# Editing a minibinder against an Aha1-like domain

The target was an Activator of Hsp90 ATPase homologue 1/2-like C-terminal domain-containing protein from Actinomycetota, possibly a single domain of it.

Target sequence: MAEFTDSIDIAAPPEAVFAYLTTNEGMTAWMGEFADLDPRRGGRFAVDIAGHPVRGEFLDVDPHSRVVVSWGFAGSDDLPAGASTVEFRLTPTSAGTRVDLRHSDLPEVSVPGHAEGWSHFLSRLVIAGTGADAGPDTWVPLPDRPH

Starting binder, 94 residues: MIEEIYRRVRERLERLGFKISKAKVGRNYVEIAARRDEYTVAATIVEKNGNLYYLKLYIFKGDDPILNMPISVDGDVVLRKALDILDNIEDIFR

Modelled complex:
Amino acid sequence: MAEFTDSIDIAAPPEAVFAYLTTNEGMTAWMGEFADLDPRRGGRFAVDIAGHPVRGEFLDVDPHSRVVVSWGFAGSDDLPAGASTVEFRLTPTSAGTRVDLRHSDLPEVSVPGHAEGWSHFLSRLVIAGTGADAGPDTWVPLPDRPH
Amino acid sequence: MIEEIYRRVRERLERLGFKISKAKVGRNYVEIAARRDEYTVAATIVEKNGNLYYLKLYIFKGDDPILNMPISVDGDVVLRKALDILDNIEDIFR
Repeated sequence: MAEFTDSIDIAAPPEAVFAYLTTNEGMTAWMGEFADLDPRRGGRFAVDIAGHPVRGEFLDVDPHSRVVVSWGFAGSDDLPAGASTVEFRLTPTSAGTRVDLRHSDLPEVSVPGHAEGWSHFLSRLVIAGTGADAGPDTWVPLPDRPH
Repeated sequence: MIEEIYRRVRERLERLGFKISKAKVGRNYVEIAARRDEYTVAATIVEKNGNLYYLKLYIFKGDDPILNMPISVDGDVVLRKALDILDNIEDIFR
């Protein structure tokens, strides 16, 4: 069992950043093409990311401070739906919000791809979380990139 | 050009019974997503220098990808391919 962690700073207050983790429009501003989110304990967490169906549920939702979801891929043997845990912790700072991400319960084989994906998506969240346009997401994950 | 592409895609999807769930139209790009029952369509189209140069198109039935076409092409090829896919989208759902 392995984990990935990273942190970013967003120039916006925590209540504004929180909406990007808990609303369909907010989520797809930085990660995924489609989202179906019910941000309450036991609610559905579904995001389609670069052609891959991420599925899980909200495990904990503390308004403006913390979001925990289960995370996996529908149809995956390596990381099935709901099989790992993603925690976003939001802390106010003088310039906005620090977001600490912890993705735990990852199989070792899944760590490199998730590290690459999180690096990409978190860089978009830094922009989108301020209300700015992060632009079109033209990134394609390896190794499934088409020719 | 980009607004006309958006209009054609949106109208095609609505004619097929989809409801738009995301529509983001920037200066040089469109991101659109729509759902009908268990079907989801998501498209990203980017224009550069007056030409279409990127098309990403994903179609799902529930959790199953039916079409996954992240491509980067240039000019008239991108437009023609996107329109061909939309013209045949009904065959995917029949």

The site on the target included helical Thr28, the strand residues Glu33, Phe34, Asp48, Pro53 and Arg55, and loops carrying Ala50, Gly51, Ala74 and the stretch from Asp133 to Val140. The binder faced it mainly with beta strands.

All structures and binding effects described here were computed, not measured. Each variant was built on and compared with the best design so far, called the reference.

## p.Ser21Arg and p.Glu47Arg

The variant with p.Ser21Arg and p.Glu47Arg was a better predicted binder and became the reference. On the binder's first strand, Ser21 had only grazed target Phe34, whereas the longer arginine lay against it. Position 47, on the third strand, made no lasting contact with either side chain. The Phe34 contact was the likelier explanation, but neither edit was tested alone.

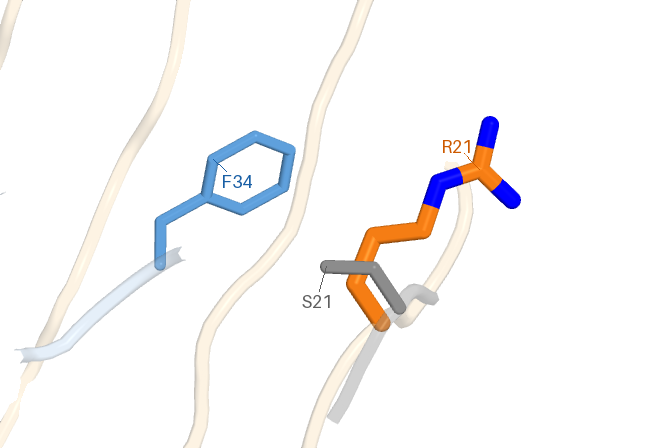
The p.Ser21Arg edit beside target Phe34, with the old side chain gray, the new one orange and the target blue. These views use one predicted model apiece and draw its polar contacts as dashes; some don't hold up in repeat predictions, and the text doesn't count them.

## p.Lys24Glu, p.Arg35Ala and p.Asn68Gln

Together, p.Lys24Glu, p.Arg35Ala and p.Asn68Gln were predicted to weaken binding greatly, and no reliable complex emerged. Binder Lys24 had formed a salt bridge with target Asp133, Arg35 had rested on target Phe34, and Asn68 had skimmed target Ala50 and Gly51. Placing an acid beside Asp133 and uncovering Phe34 could both have contributed.

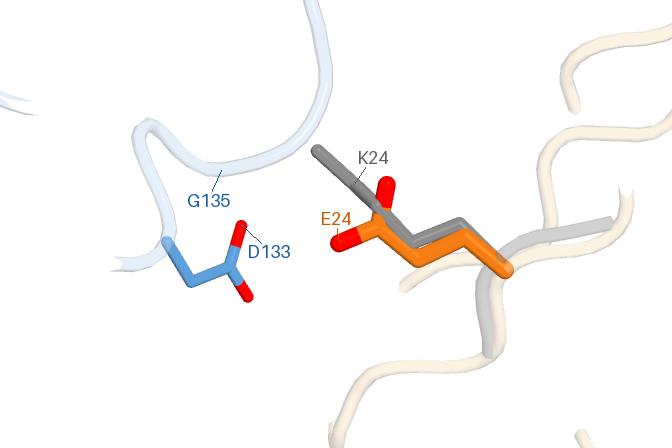
The p.Lys24Glu edit, overlaid on the reference pose, with target Asp133 and Gly135.

## p.Ala42Ser, p.Thr44Asp and p.Tyr54Arg

Combining p.Ala42Ser, p.Thr44Asp and p.Tyr54Arg gave a far poorer predicted binder, with no trustworthy placement. Binder Ala42 had sat against target Glu33, and Thr44 had brushed target Pro136 and Asp137, so the new aspartate probably faced acidic neighbours. Binder Tyr54, on the fourth strand, had leaned on target Thr138 and hydrogen-bonded to its backbone, a fit that flexible arginine may not have reproduced.

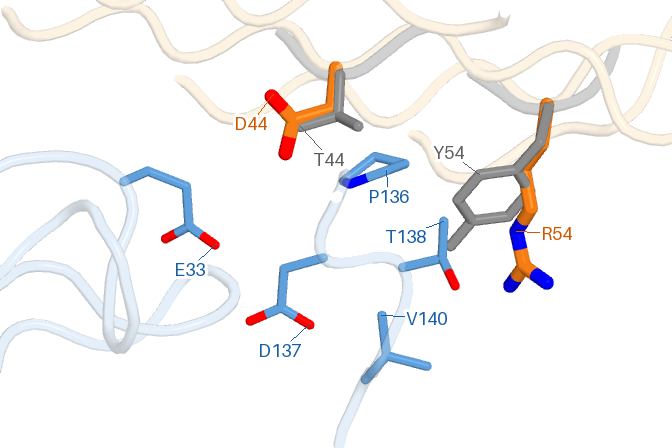
The p.Tyr54Arg and p.Thr44Asp edits, overlaid on the reference pose, with target Glu33, Pro136, Asp137 and Thr138.

## p.Tyr29Met, p.Tyr54Asn and p.Tyr58Ile

With p.Tyr29Met, p.Tyr54Asn and p.Tyr58Ile, the design was predicted to bind far worse and had no convincing pose. Binder Tyr29 had hydrogen-bonded to target Asp133 while covering Gly135 and Pro136. Binder Tyr54 had held target Thr138, and Tyr58 had spanned target Glu33, Ala50 and Gly51. Flat rings suit the shallow surface over glycine and proline, although the three losses could not be separated.

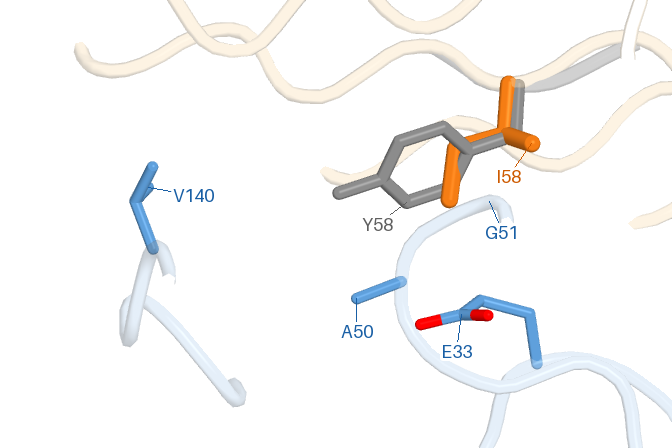
The p.Tyr58Ile edit with target Glu33, Ala50, Gly51 and Val140.

## p.Ala42Arg

On its own, p.Ala42Arg was predicted to weaken binding severely, leaving the binder's placement uncertain. The alanine methyl on the third strand had nestled against target Glu33. Arginine might seem a natural partner for that glutamate, but the surfaces probably approached too closely there to admit a long side chain.

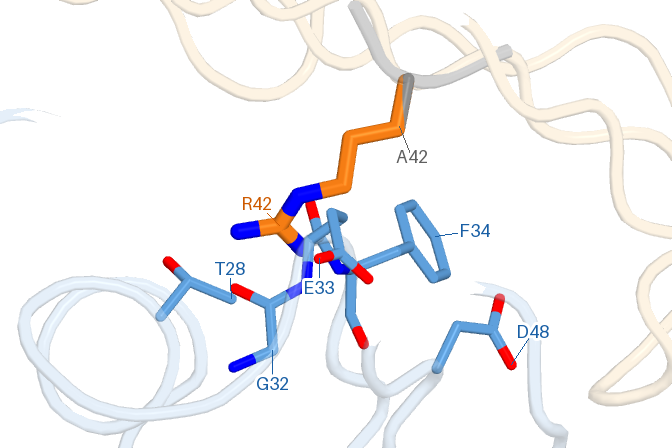
The p.Ala42Arg edit, overlaid on the reference pose, with target Thr28, Glu33, Phe34 and Asp48.

## p.Gly26Pro

The edit p.Gly26Pro left predicted binding about the same, and the reference stayed. This binder loop glycine had no persistent contact, and proline only just reached target Asp133. Binder Asp63 gained packing against target Arg55, while binder Glu31 lost its contact with target Pro136 and its hydrogen bond to the Asp137 backbone. These changes may have cancelled out.

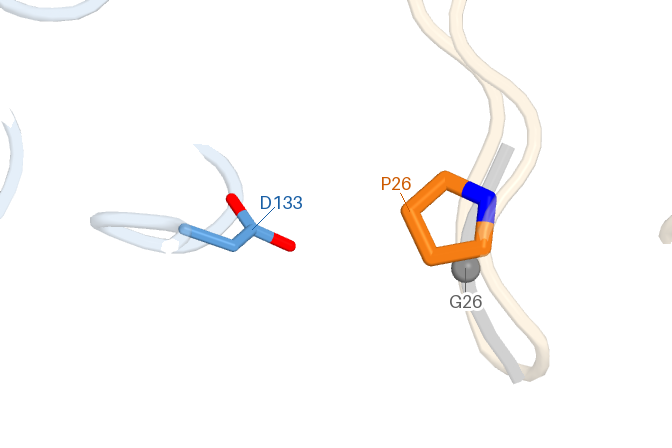
The p.Gly26Pro edit beside target Asp133.

## p.Lys56Phe

The p.Lys56Phe variant was a much poorer predicted binder. From the fourth strand, lysine had linked two parts of the target through a salt bridge to Glu33 and a hydrogen bond to the Asp137 backbone. Phenylalanine could make neither and settled against target Thr138 and Val140, which lost their respective contacts with binder Tyr54 and Pro70. Nonpolar packing apparently could not replace the polar links.

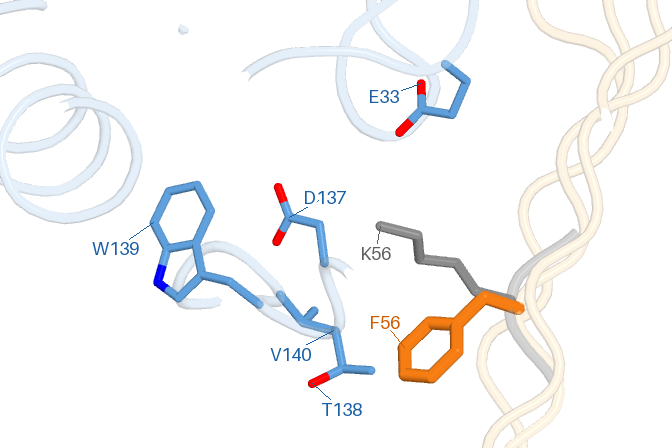
The p.Lys56Phe edit with target Glu33, Asp137, Thr138 and Val140.

## p.Thr44Lys and p.Phe60Leu

The pair p.Thr44Lys and p.Phe60Leu was predicted to weaken binding. Unlike the marginal threonine, Lys44 formed a salt bridge with target Glu33 and a hydrogen bond to the Asp137 backbone. However, binder Glu31 lost its hold on target Pro136 and Asp137 and ended up near the like-charged Glu33, and binder Tyr54 lost its hydrogen bond. Binder Phe60 had covered target Asp48, Gly51 and Pro53, whereas leucine kept only Asp48. The rearranged polar contacts may have cost more than they gained.

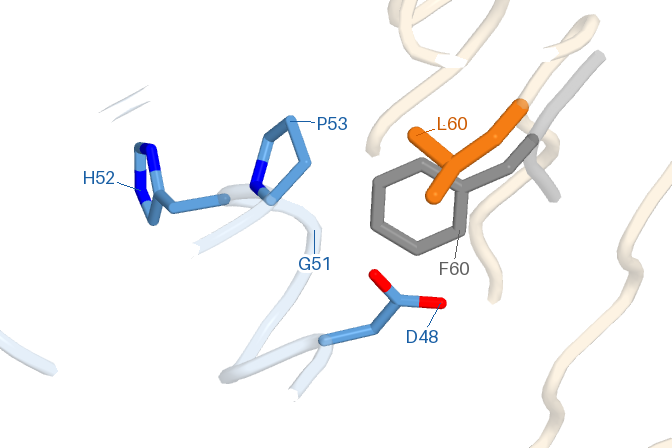
The p.Phe60Leu edit with target Asp48, Gly51, His52 and Pro53.

## p.Gly26Pro, p.Pro70Asn and p.Ile71Leu

The variant carrying p.Gly26Pro, p.Pro70Asn and p.Ile71Leu was predicted to bind better, and all three edits were carried forward. Binder Pro26 again grazed target Asp133. On the fifth strand, Asn70 lay against target Val140 as proline had, and position 71 still had no stable contact. Binder Glu31 and Tyr54 actually lost their hydrogen bonds to the target backbone, so the contacts did not explain the gain.

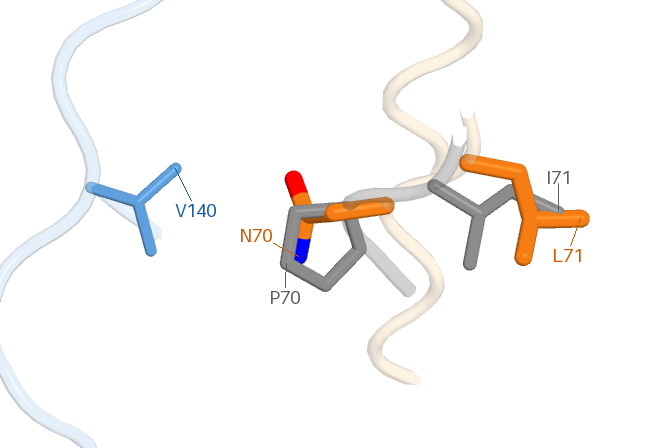
The p.Pro70Asn and p.Ile71Leu edits with target Val140.

## p.Tyr54Asn, p.Tyr58Leu and p.Asp63Trp

Introducing p.Tyr54Asn, p.Tyr58Leu and p.Asp63Trp made a far poorer predicted binder that could not be placed reliably. The edits removed the rings that had covered target Thr138 and the patch around Ala50. Binder Asp63, in a loop, had paired with target Arg55 and touched Ala74, and bulky, neutral tryptophan could not supply that salt bridge. Any of these losses may have mattered.

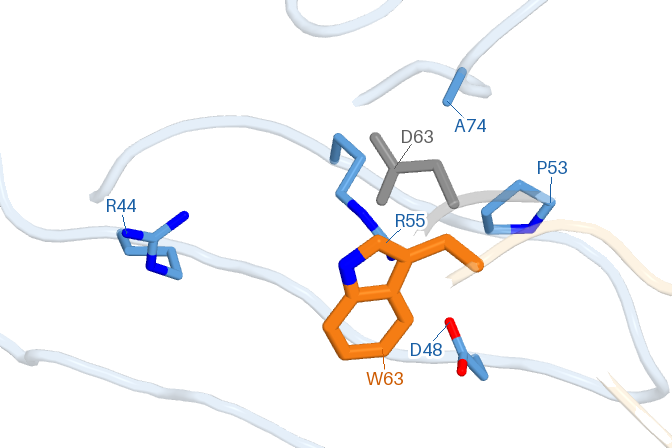
The p.Asp63Trp edit with target Arg44, Pro53, Arg55 and Ala74.

## p.Tyr29Met and p.Asp63Glu

The edits p.Tyr29Met and p.Asp63Glu were predicted to weaken binding sharply, with no dependable pose. On the second strand, methionine lacked both the hydroxyl that had reached target Asp133 and the ring that had covered Gly135 and Pro136. Glutamate kept the charge for target Arg55 but added length. Losing tyrosine was the larger chemical change, though neither edit was isolated.

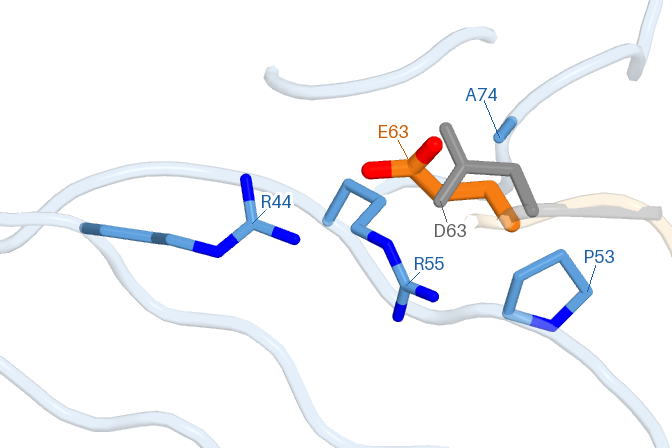
The p.Asp63Glu edit, overlaid on the reference pose, with target Arg44, Pro53, Arg55 and Ala74.

## p.Arg21Pro, p.Ala33Gln and p.Phe60Met

With p.Arg21Pro, p.Ala33Gln and p.Phe60Met, the design was predicted to bind much worse and adopted a different pose. Binder Arg21 had rested on target Phe34, binder Ala33 had skimmed target Glu33 and Phe34, and binder Phe60 had met target Asp48 and Gly51. None of the replacements held a consistent contact. Proline may have distorted the first strand, or glutamine may have crowded the interface.

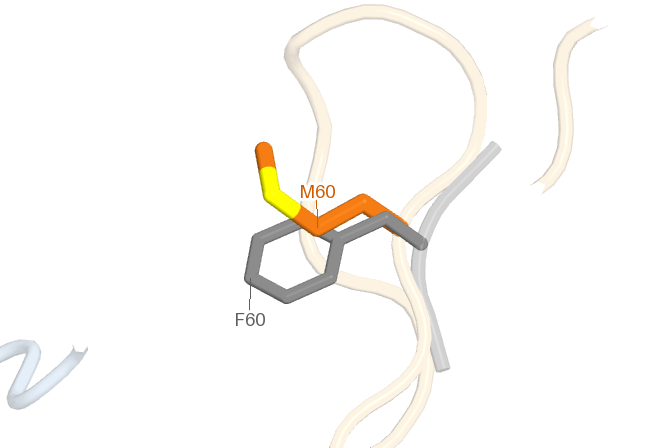
The p.Phe60Met edit, with the reference binder overlaid on the variant's pose.

## p.Lys24Tyr, p.Thr40Glu and p.Phe60Met

The combination of p.Lys24Tyr, p.Thr40Glu and p.Phe60Met was a far poorer predicted binder, without a credible complex. Tyrosine could not keep the salt bridge to target Asp133, and glutamate put a charge where threonine had touched target Phe34. Methionine replaced the ring beside target Asp48 and Gly51, but its share of the effect remained unknown.

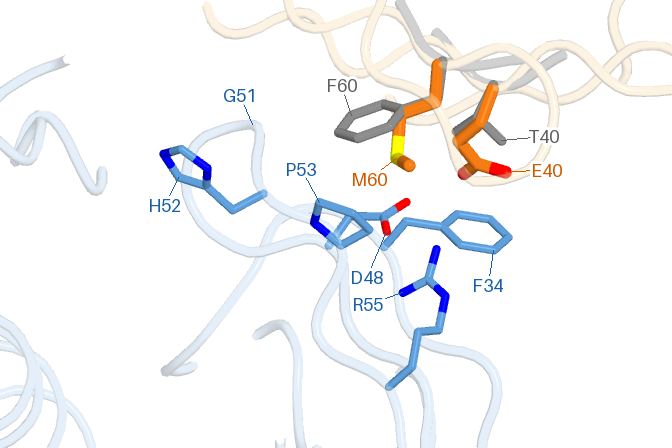
The p.Phe60Met and p.Thr40Glu edits, overlaid on the reference pose, with target Phe34, Asp48, Gly51 and Pro53.

## p.Phe60Leu

Alone, p.Phe60Leu was predicted to strengthen binding greatly, and this variant became the reference. Leucine, on the fourth strand, kept the contact with target Asp48 and gave up Gly51. Binder Glu31 regained its hydrogen bond to the backbone of target Asp137, and binder Lys56 added packing against target Ala50 and Thr138. The smaller side chain may have let the sheet seat more closely. This cast suspicion on p.Thr44Lys in the earlier pair, although the reference had changed in between.

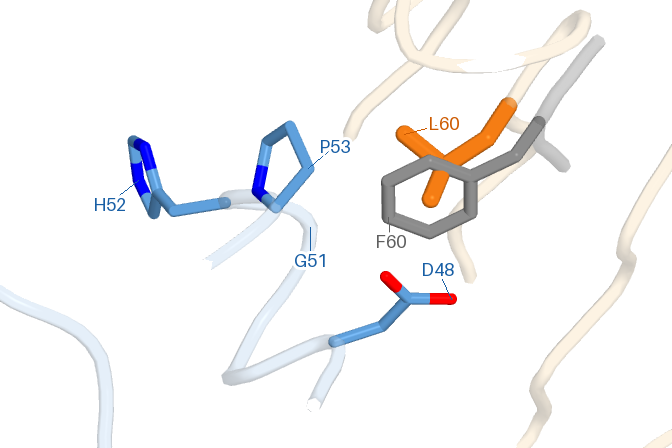
The p.Phe60Leu edit beside target Asp48, Gly51, His52 and Pro53.

## p.Tyr58Leu and p.Asp63Gln

The variant with p.Tyr58Leu and p.Asp63Gln was predicted to bind far worse, and its pose was unresolved. Binder Tyr58 had covered target Glu33, Asp48, Ala50 and Gly51, hydrogen-bonding to Glu33 and the Asp48 backbone. Leucine could not make those bonds, and neutral glutamine could not keep the salt bridge to target Arg55. Either loss could have been responsible.

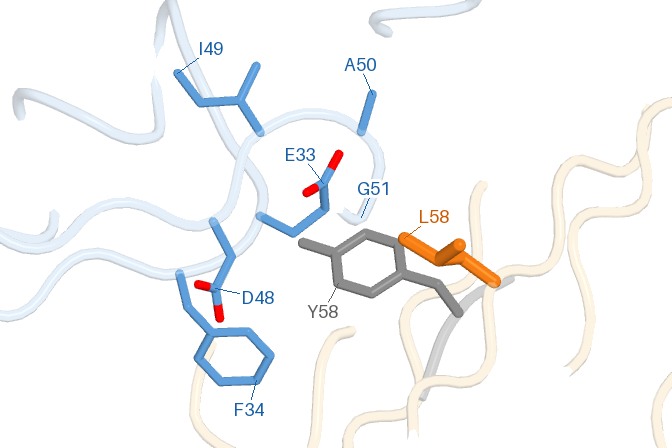
The p.Tyr58Leu edit with target Glu33, Asp48, Ala50 and Gly51.

## p.Val46Ser

Predicted binding was essentially unchanged by p.Val46Ser, which was not kept. On the third strand, serine touched target Pro136 as valine had. Binder Tyr29 gained packing against target Asp133, while binder Glu31 lost its hydrogen bond and Lys56 its contact with target Thr138. The position seemed to accept either small side chain.

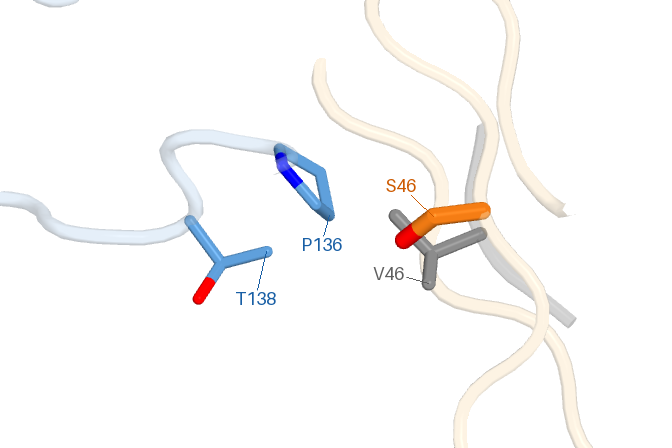
The p.Val46Ser edit with target Pro136 and Thr138.

## The final design

The best design carried p.Ser21Arg, p.Gly26Pro, p.Glu47Arg, p.Phe60Leu, p.Pro70Asn and p.Ile71Leu. It was a far better predicted binder than the start, with a confidently modelled interface.

Final sequence: MIEEIYRRVRERLERLGFKIRKAKVPRNYVEIAARRDEYTVAATIVRKNGNLYYLKLYILKGDDPILNMNLSVDGDVVLRKALDILDNIEDIFR

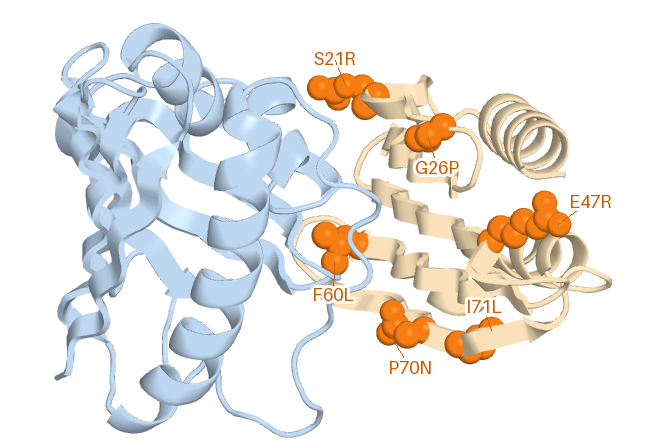
The final complex, with the target pale blue, the binder pale orange and side chains that differ from the start as orange spheres.

## What this target wants from a binder

The predictions favored a sheet that met the target's acids and exposed backbone with well-placed polar groups. Single edits gave the clearest evidence, supporting lysine at binder position 56 to link target Glu33 with the Asp137 loop, a small residue at 42, and leucine over phenylalanine at 60.

Combined edits suggested, less directly, keeping binder tyrosines at 29, 54 and 58, Lys24 opposite target Asp133, and Asp63 opposite target Arg55. In the final model, binder Arg21, Arg35 and Thr40 surrounded target Phe34, and the unedited Lys22 hydrogen-bonded to target Thr28. Binder positions 26 and 46 tolerated the changes tried.

The predictions disfavored arginine at 42, phenylalanine at 56, and variants that removed the interface tyrosines or salt bridges. Both variants with a charge at 44 also fared worse, although each carried other edits. A new salt bridge or a larger side chain was no guarantee of better predicted binding, so each is best judged alongside the neighbouring contacts it may disturb.